# Side-chain replacements in a minibinder against copper resistance protein C

An arginine reaches out from a β-strand of copper resistance protein C, from Methylococcales, its long stem and charged tip offering two kinds of contact. Around it lie hydrophobic side chains, further arginines and a polar loop, the site addressed here by a 65-residue helical minibinder.

Target sequence, possibly one domain of the protein: MKFNFHKIVLSLVMLSPLMAIHQLHAEGVLLAGQPQDNAVINNFDGKISLSFSGNVSERTPSLLVVDSKGTRVDNKDVTLEIGPRSKLMATTPKLSAGAYVIRYRVVTEDGLIVSGIRRFTIKN

Starting binder: DEEDRIDLVELAFKLAEYAKKQGKTEFDYDEILRKNPELEYYKSKMSKEELESILKRQFEYVFSQ

Folding the sequences together gives this model.
């Protein structure tokens, strides 16, 4: 049988302090992005860009936009601009007013998984 | 309310990402609820169906990547 240590690890992740630690441990730090974190936007143009402090791998970049019902609403078109400060780019269709999160996941050249969340709100 | 729902979406993502980083390949909704007392707050804020849907959907998005 397997997974006993997986269950133990899952329990540890479920504590609030561990969640905060995971956010603080996002290496390959997100330097900048549009929308800005916690932005309130009247005319969202459907364009998302996230710039990172270092180069990231092309192999598994991921970017999702999720609404407050938990539904993915982006166009599934993430692209990566490679460079000393790599940039993820993606688009959404026209979105209704409401709260959204951008969820990203990249792998650094050293193989470290870096993921995180940004929030924004659309007020039409 | 919408703030509680978007907070839950974020929490579900973090739980799923950590589980995936620790090598899990599957998840169990009842175990997730039992092992994560911070989810109890959301039981009073939305229906069981909505809570379950948000949790399962976020885990599915993470595990499909």
């Amino acid at each position: 049988m397997k997974f006993n240590f997986h269950k133990i690890v899952l329990s540890l992740v479920m504590l609030s302090p561990l969640m905060a630690i995971h956010q603080l441990h996002a290496e390959g730090v997100l330097l900048a992005g549009q929308p800005q974190d916690n932005a309130v936007i009247n005319n969202f143009d459907g364009k998302i860009s996230l710039s990172f402090s270092g180069n990231v791998s092309e192999r598994t970049p991921s970017l999702l936009v999720v609404d407050s019902k938990g539904t993915r609403v982006d166009n599934k078109d993430v692209t990566l601009e490679i460079g000393p400060r790599s940039k993820l780019m993606a688009t959404t269709p026209k979105l209704s007013a409401g709260a959204y999160v951008i969820r990203y996941r990249v792998v650094t050249e050293d193989g470290l998984i870096v993921s995180g969340i940004r929030r924004f709100t659309i007020k039409n | 309310d919408e703030e509680d729902r978007i907070d839950l979406v974020e929490l579900a993502f973090k739980l799923a990402e950590y589980a995936k980083k620790q090598g899990k390949t599957e998840f169990d909704y009842d175990e997730i609820l039992r092992k994560n007392p911070e989810l109890e707050y959301y039981k009073s804020k939305m229906s069981k169906e909505e809570l379950e849907s948000i949790l399962k959907r976020q885990f599915e998005y993470v595990f499909s990547q």

All structures and binding outcomes here are predictions, with no measured affinities behind them.

That arginine is the target's Arg103. Binder helix 1 lies along the target's strands, from Ala99 and Val101 across to Ile117 and Arg119, while helix 4 meets the target loop running from Asp67 to Arg72. Every replacement is made in the binder, on the current lead, initially the starting design.

## Design 1: E2R and E10L

With E2R and E10L, interaction with the target is predicted to be strongly disfavoured. In helix 1, Glu2 hydrogen-bonds to the target's Ser68 and Ala99 backbone, while Glu10 packs against target Ile117 and forms a salt bridge with Arg119. The variant has no reliable pose. Removing acids from a helix facing arginines may hurt, but neither replacement can be blamed individually.

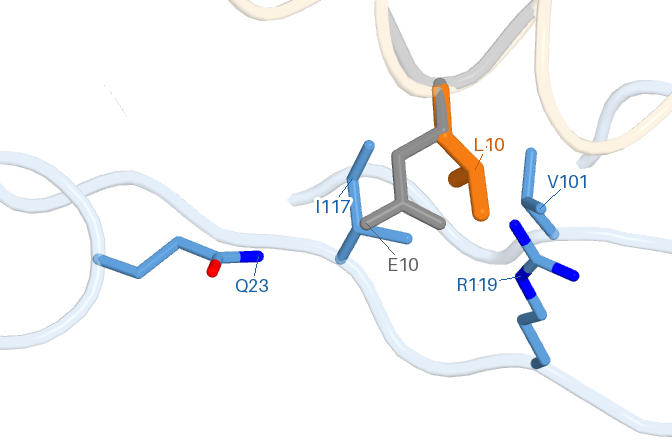
E10L overlaid on the earlier pose, with the old side chain gray, the new one orange, and target residues including Ile117 and Arg119 blue. These views use one predicted model apiece and draw its polar contacts as dashes; the discussion ignores those that don't recur across predictions.

## Design 2: F13E

F13E likely makes the binder much looser than the current lead. Phe13, in helix 1, rests against the target's Arg103 and Ile117; with glutamate there, the model cannot place the binder convincingly. Although an acid could pair with arginine, this spot appears to need the ring's broad nonpolar surface.

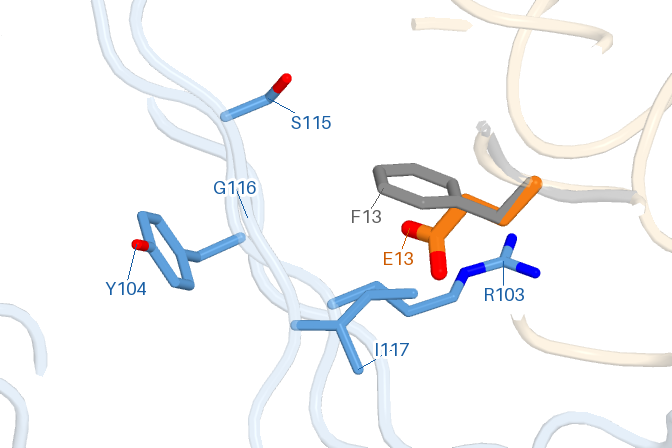
F13E overlaid on the earlier pose, near target Arg103 and Ile117.

## Design 3: R57N

Swap in R57N and the binder is predicted to end up far weaker. Arg57, in helix 4, hydrogen-bonds to the target's Lys69 backbone and Thr71. Asparagine bonds to the Lys69 and Gly70 backbones instead, the pose shifts, and binder Glu2 stops packing on target Ser68 and Ala99. A short polar side chain may reach this loop only by displacing the binder.

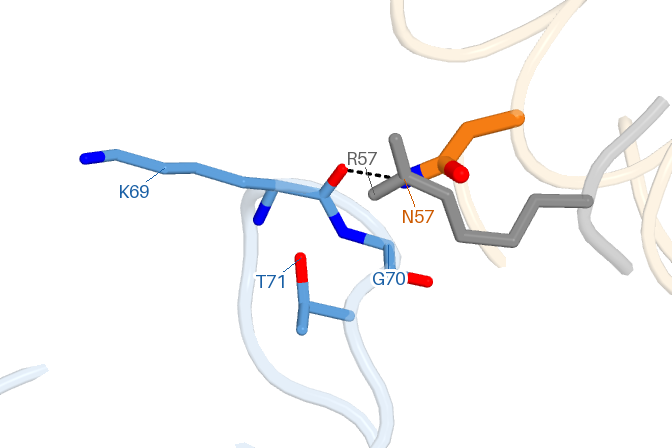
R57N beside target Lys69, Gly70 and Thr71.

## Design 4: E17R and Q65N

The computed verdict on E17R with Q65N is strongly detrimental. In helix 1, Glu17 gives up its salt bridge with target Arg105, and the new arginine hydrogen-bonds to target Ser115. At the binder's C-terminus, Gln65's hydrogen bond to target Ser62 gives way to one between the Asn65 backbone and Arg105. Reversing a charge beside target arginines is a plausible cause, though untested alone.

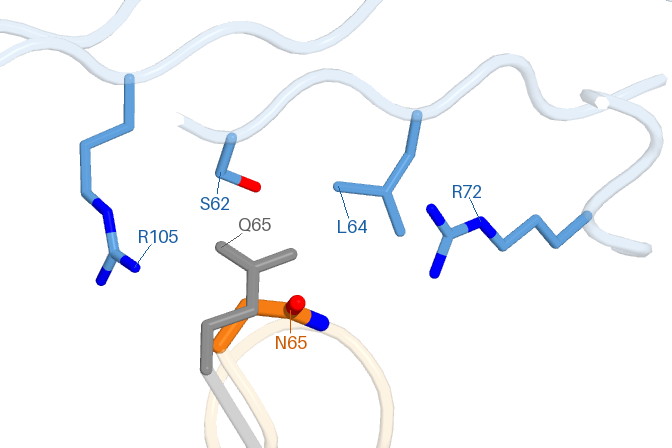
Q65N with target Ser62, Leu64, Arg72 and Arg105.

## Design 5: R57Y

According to the prediction, R57Y binds far worse than the current lead. Arginine's hydrogen bonds to target Lys69 and Thr71 have no identifiable successors, because no dependable pose emerges. A bulky, rigid ring may fit poorly against this loop.

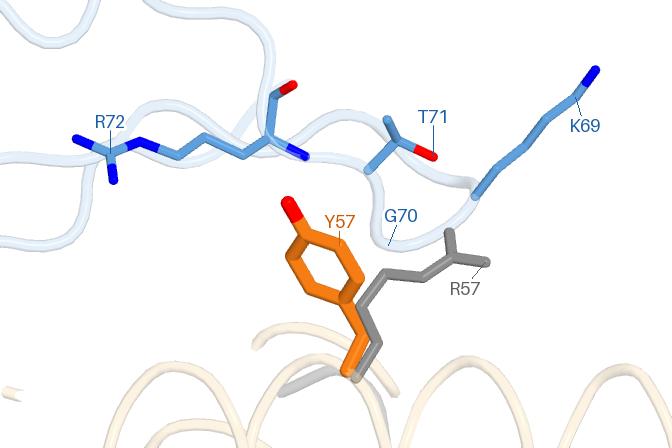
R57Y overlaid on the earlier pose, by the target loop from Lys69 to Arg72.

## Design 6: K35F and Y61D

Under K35F and Y61D, modelled binding is heavily disfavoured. Position 35, in helix 2, makes no lasting target contact in either form. Tyr61, in helix 4, packs on the target's Leu64, Arg72 and Arg103 and hydrogen-bonds to the Arg72 backbone. Aspartate offers only a salt bridge with Arg103, and the pose moves. Lost aromatic packing is the likelier explanation, although phenylalanine could affect the binder's fold.

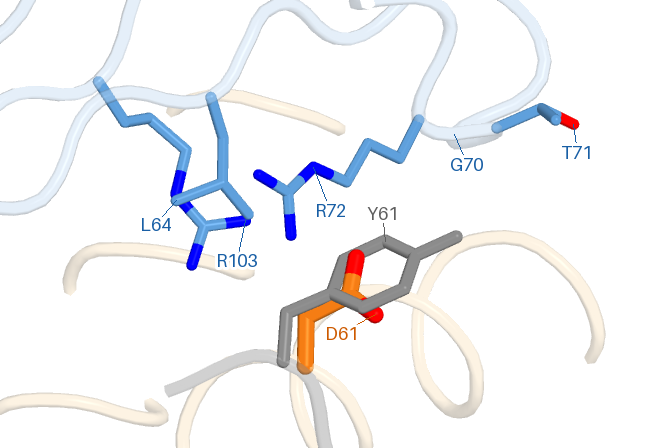
Y61D among target Leu64, Arg72 and Arg103.

## Design 7: R57K

R57K likely gives a tighter binder, and it becomes the current lead. Lysine retains arginine's hydrogen bonds to the target's Lys69 backbone and Thr71 and adds packing on Gly70. Elsewhere, binder Glu17 settles against target Arg103, and binder Lys20 no longer sits near the like-charged target Arg105. The slimmer, flexible chain may let the helices seat more comfortably.

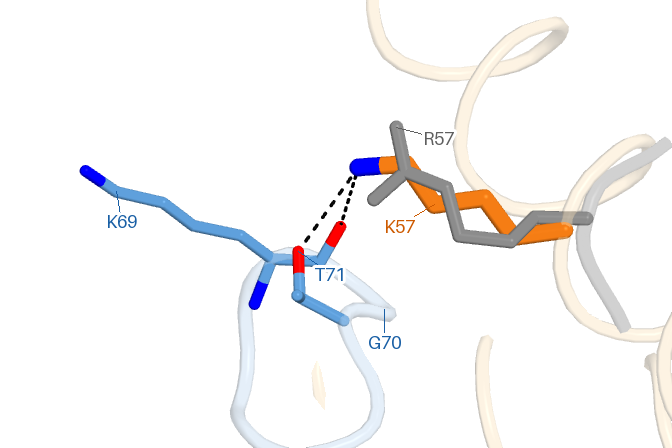
R57K with target Lys69, Gly70 and Thr71.

## Design 8: E2L and E17D

Introduce E2L and E17D, and predicted binding ends up much weaker. In the current lead, Glu2 lies against the target's Ser68, Gly98 and Ala99, and Glu17 both packs on and forms a salt bridge with target Arg103. Leucine cannot hydrogen-bond through its side chain and aspartate has less reach, but without a trustworthy pose their effects remain unresolved.

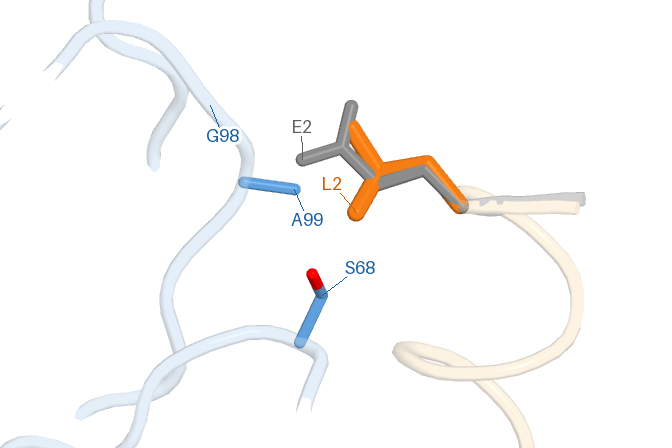
E2L overlaid on the earlier pose, near target Ser68, Gly98 and Ala99.

## Design 9: E17D

For E17D alone, the computed verdict is severely detrimental, again with no credible pose. The charge is unchanged, so in this background the missing methylene may compromise the packing and salt bridge with target Arg103. This replacement could account for design 8, leaving the effect of E2L unknown.

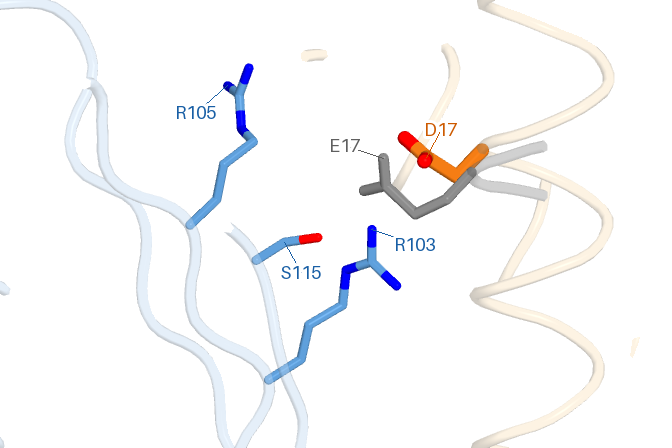
E17D near target Arg103, Arg105 and Ser115.

## Design 10: K21T and Q65E

The prediction has K21T with Q65E binding better than the current lead, and both are carried forward. Position 21, in helix 1, has no persistent target contact before or after. Glu65 keeps glutamine's hydrogen bond to target Ser62 and adds a salt bridge with Arg103, while binder Glu17 stops packing on that arginine. The new charge pair is the visible explanation, though removing a lysine may also help against this basic site.

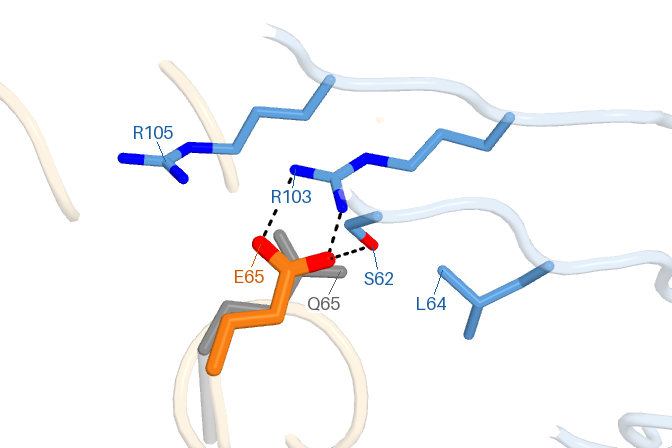
Q65E with target Ser62, Leu64, Arg103 and Arg105.

## Design 11: E2T and K57A

With E2T and K57A, predicted interaction is essentially unaffected, and the current lead stays. Thr2 only grazes target Ser68, losing glutamate's contacts with Gly98 and Ala99. Ala57 merely brushes target Gly70, without lysine's hydrogen bonds. New packing of binder Phe13 on target Leu64, and binder Val62 on target Arg103, may compensate. In this background, the loop hydrogen bonds appear dispensable.

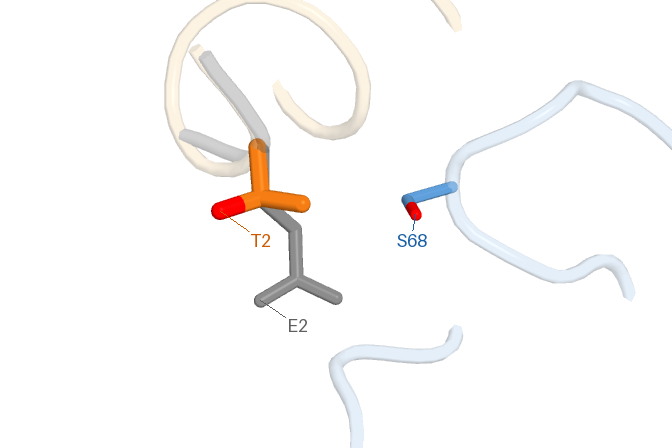
E2T near target Ser68, with the old binder overlaid on the new pose.

## Design 12: E2S

E2S likely leaves the binder neither tighter nor looser, and is not kept. Serine hardly reaches target Ser68, giving up glutamate's packing and its hydrogen bond to the Ala99 backbone. These contacts at the tip of helix 1 seem to contribute little.

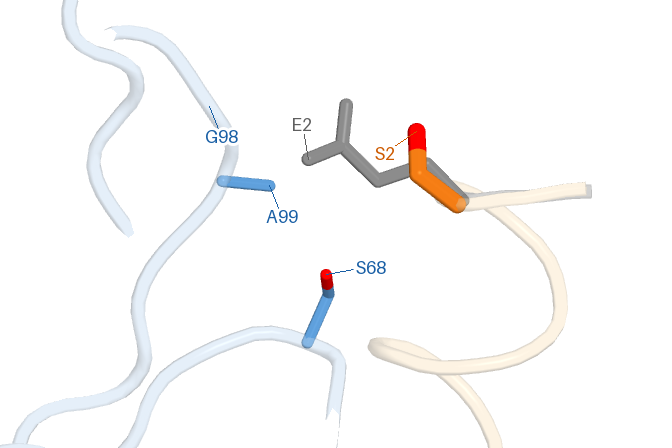
E2S beside target Ser68, Gly98 and Ala99.

## Design 13: I6F

Put in I6F and the binder is expected to be far weaker. Ile6, in helix 1, packs against the target's Ser68, Ala99, Tyr100 and Val101. Phenylalanine touches all of these and Arg119 too, but binder Glu2 loses Gly98 and Ala99. Since design 12 tolerates that loss, a poor fit of the larger ring is the more likely cause.

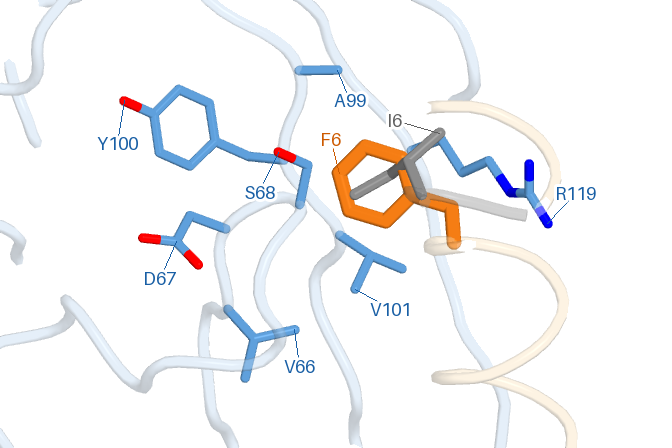
I6F among target Ser68, Ala99, Tyr100, Val101 and Arg119.

## Design 14: E65K

E65K receives a strongly detrimental computed verdict. Glutamate's hydrogen bond to target Ser62 and salt bridge with Arg103 disappear, and lysine finds no stable partner. Binder Val9 and Phe13 also lose their packing on target Val101. Repulsion from the nearby arginines is a reasonable inference, consistent with design 10.

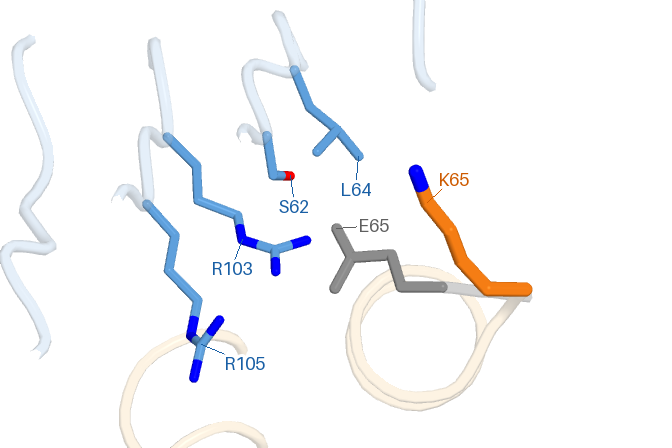
E65K with target Ser62, Leu64, Arg103 and Arg105.

## Design 15: E17D and Q58M

By the prediction, E17D with Q58M binds better than the current lead and takes its place. Asp17 preserves the salt bridge with target Arg103 and adds a hydrogen bond to Ser115. In helix 4, Met58 gives up glutamine's hydrogen bond to the target's Gly70 backbone, still packs on Gly70, and reaches Val66, a natural partner for its nonpolar chain.

E17D is very costly in design 9, so its effect evidently depends on context. Met58, or the K21T and Q65E acquired since, may accommodate it; neither new replacement earns the credit alone.

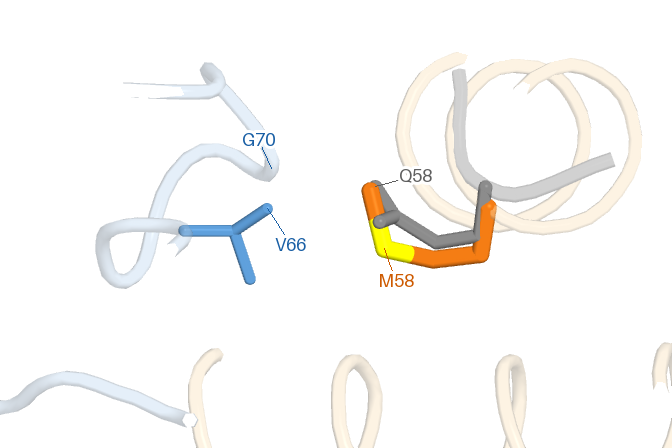
Q58M against target Val66 and Gly70.

## Design 16: E2N and K57Q

Under E2N and K57Q, modelled interaction is about unchanged, so neither is adopted. Asn2 loses glutamate's hold on target Gly98 and Ala99 and only skims Ser68. Gln57 reproduces lysine's hydrogen bond to the target's Lys69 backbone and its packing on Gly70, though the pose shifts. Positive charge at position 57 appears unnecessary here.

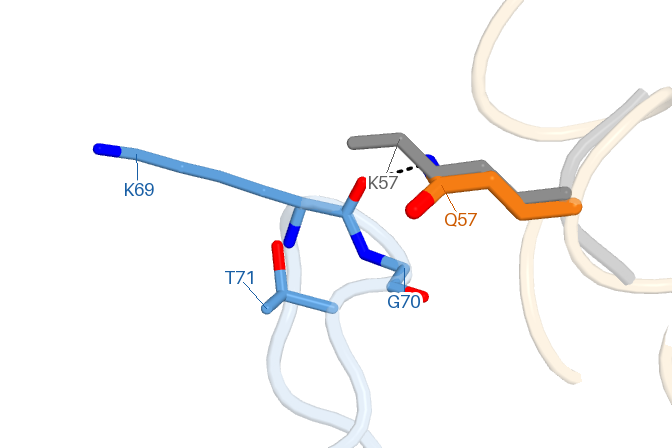
K57Q beside target Lys69, Gly70 and Thr71.

## Design 17: R5T and V62Q

R5T with V62Q likely makes a looser binder, and the current lead stands. In helix 1, Thr5 keeps arginine's packing on target Ser68 and adds a hydrogen bond to its backbone. In helix 4, Val62 scarcely meets target Arg103, whereas glutamine hydrogen-bonds to Arg103 and Arg105. Binder Asp17 loses its bond to target Ser115 but pairs with Arg105, which binder Lys20 also approaches. These mixed changes do not clearly explain the decline.

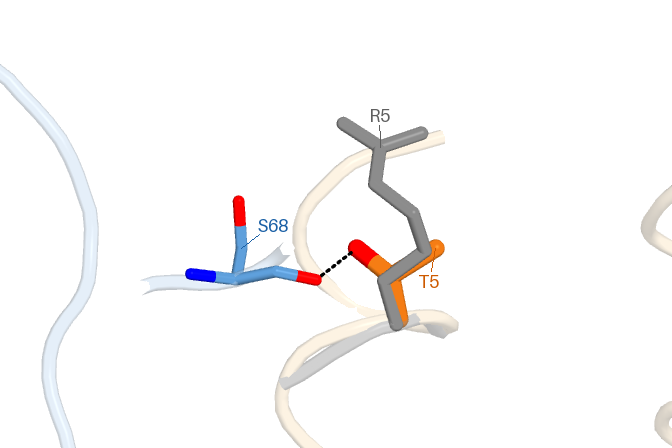
R5T next to target Ser68.

## What the target wants from a binder

Design 15 is the best overall, carrying E17D, K21T, R57K, Q58M and Q65E. It has a confidently modelled interface and is predicted to bind far better than the starting design.

Final binder: DEEDRIDLVELAFKLADYAKTQGKTEFDYDEILRKNPELEYYKSKMSKEELESILKKMFEYVFSE

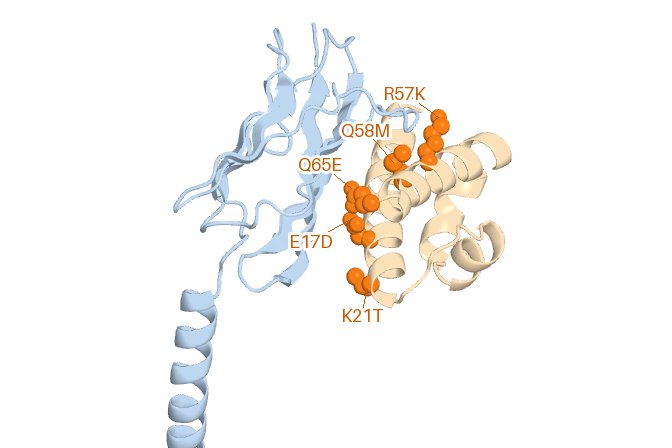
The final complex, with the target pale blue, the binder pale orange, and side chains that differ from the start as orange spheres.

The predictions favor a fitted nonpolar centre. Binder Ile6 covers the target's Ala99 to Val101, and Phe13 spans Val66, Val101, Arg103 and Ile117. Avoid a ring at position 6 or an acid at 13. From helix 4, Met58 and Tyr61 pack on target Val66, with the tyrosine also bonding to the loop backbone, though both positions are tested only in pairs.

Around that centre, the predictions favor acids facing the target's arginines: binder Asp7 and Glu10 at Arg119, Asp17 at Arg103, and Glu65 at Arg103 and Arg105. Avoid positive charge at 65 and probably at 17, where the suitable acid length depends on the surrounding replacements.

At binder position 57, lysine is favored over arginine, alanine and glutamine are tolerated in paired replacements, and asparagine and tyrosine fare badly in the starting background. Position 2 accepts small polar residues. Extra contacts alone do not assure better predicted binding; the models favor side chains whose size and charge suit their place on the target.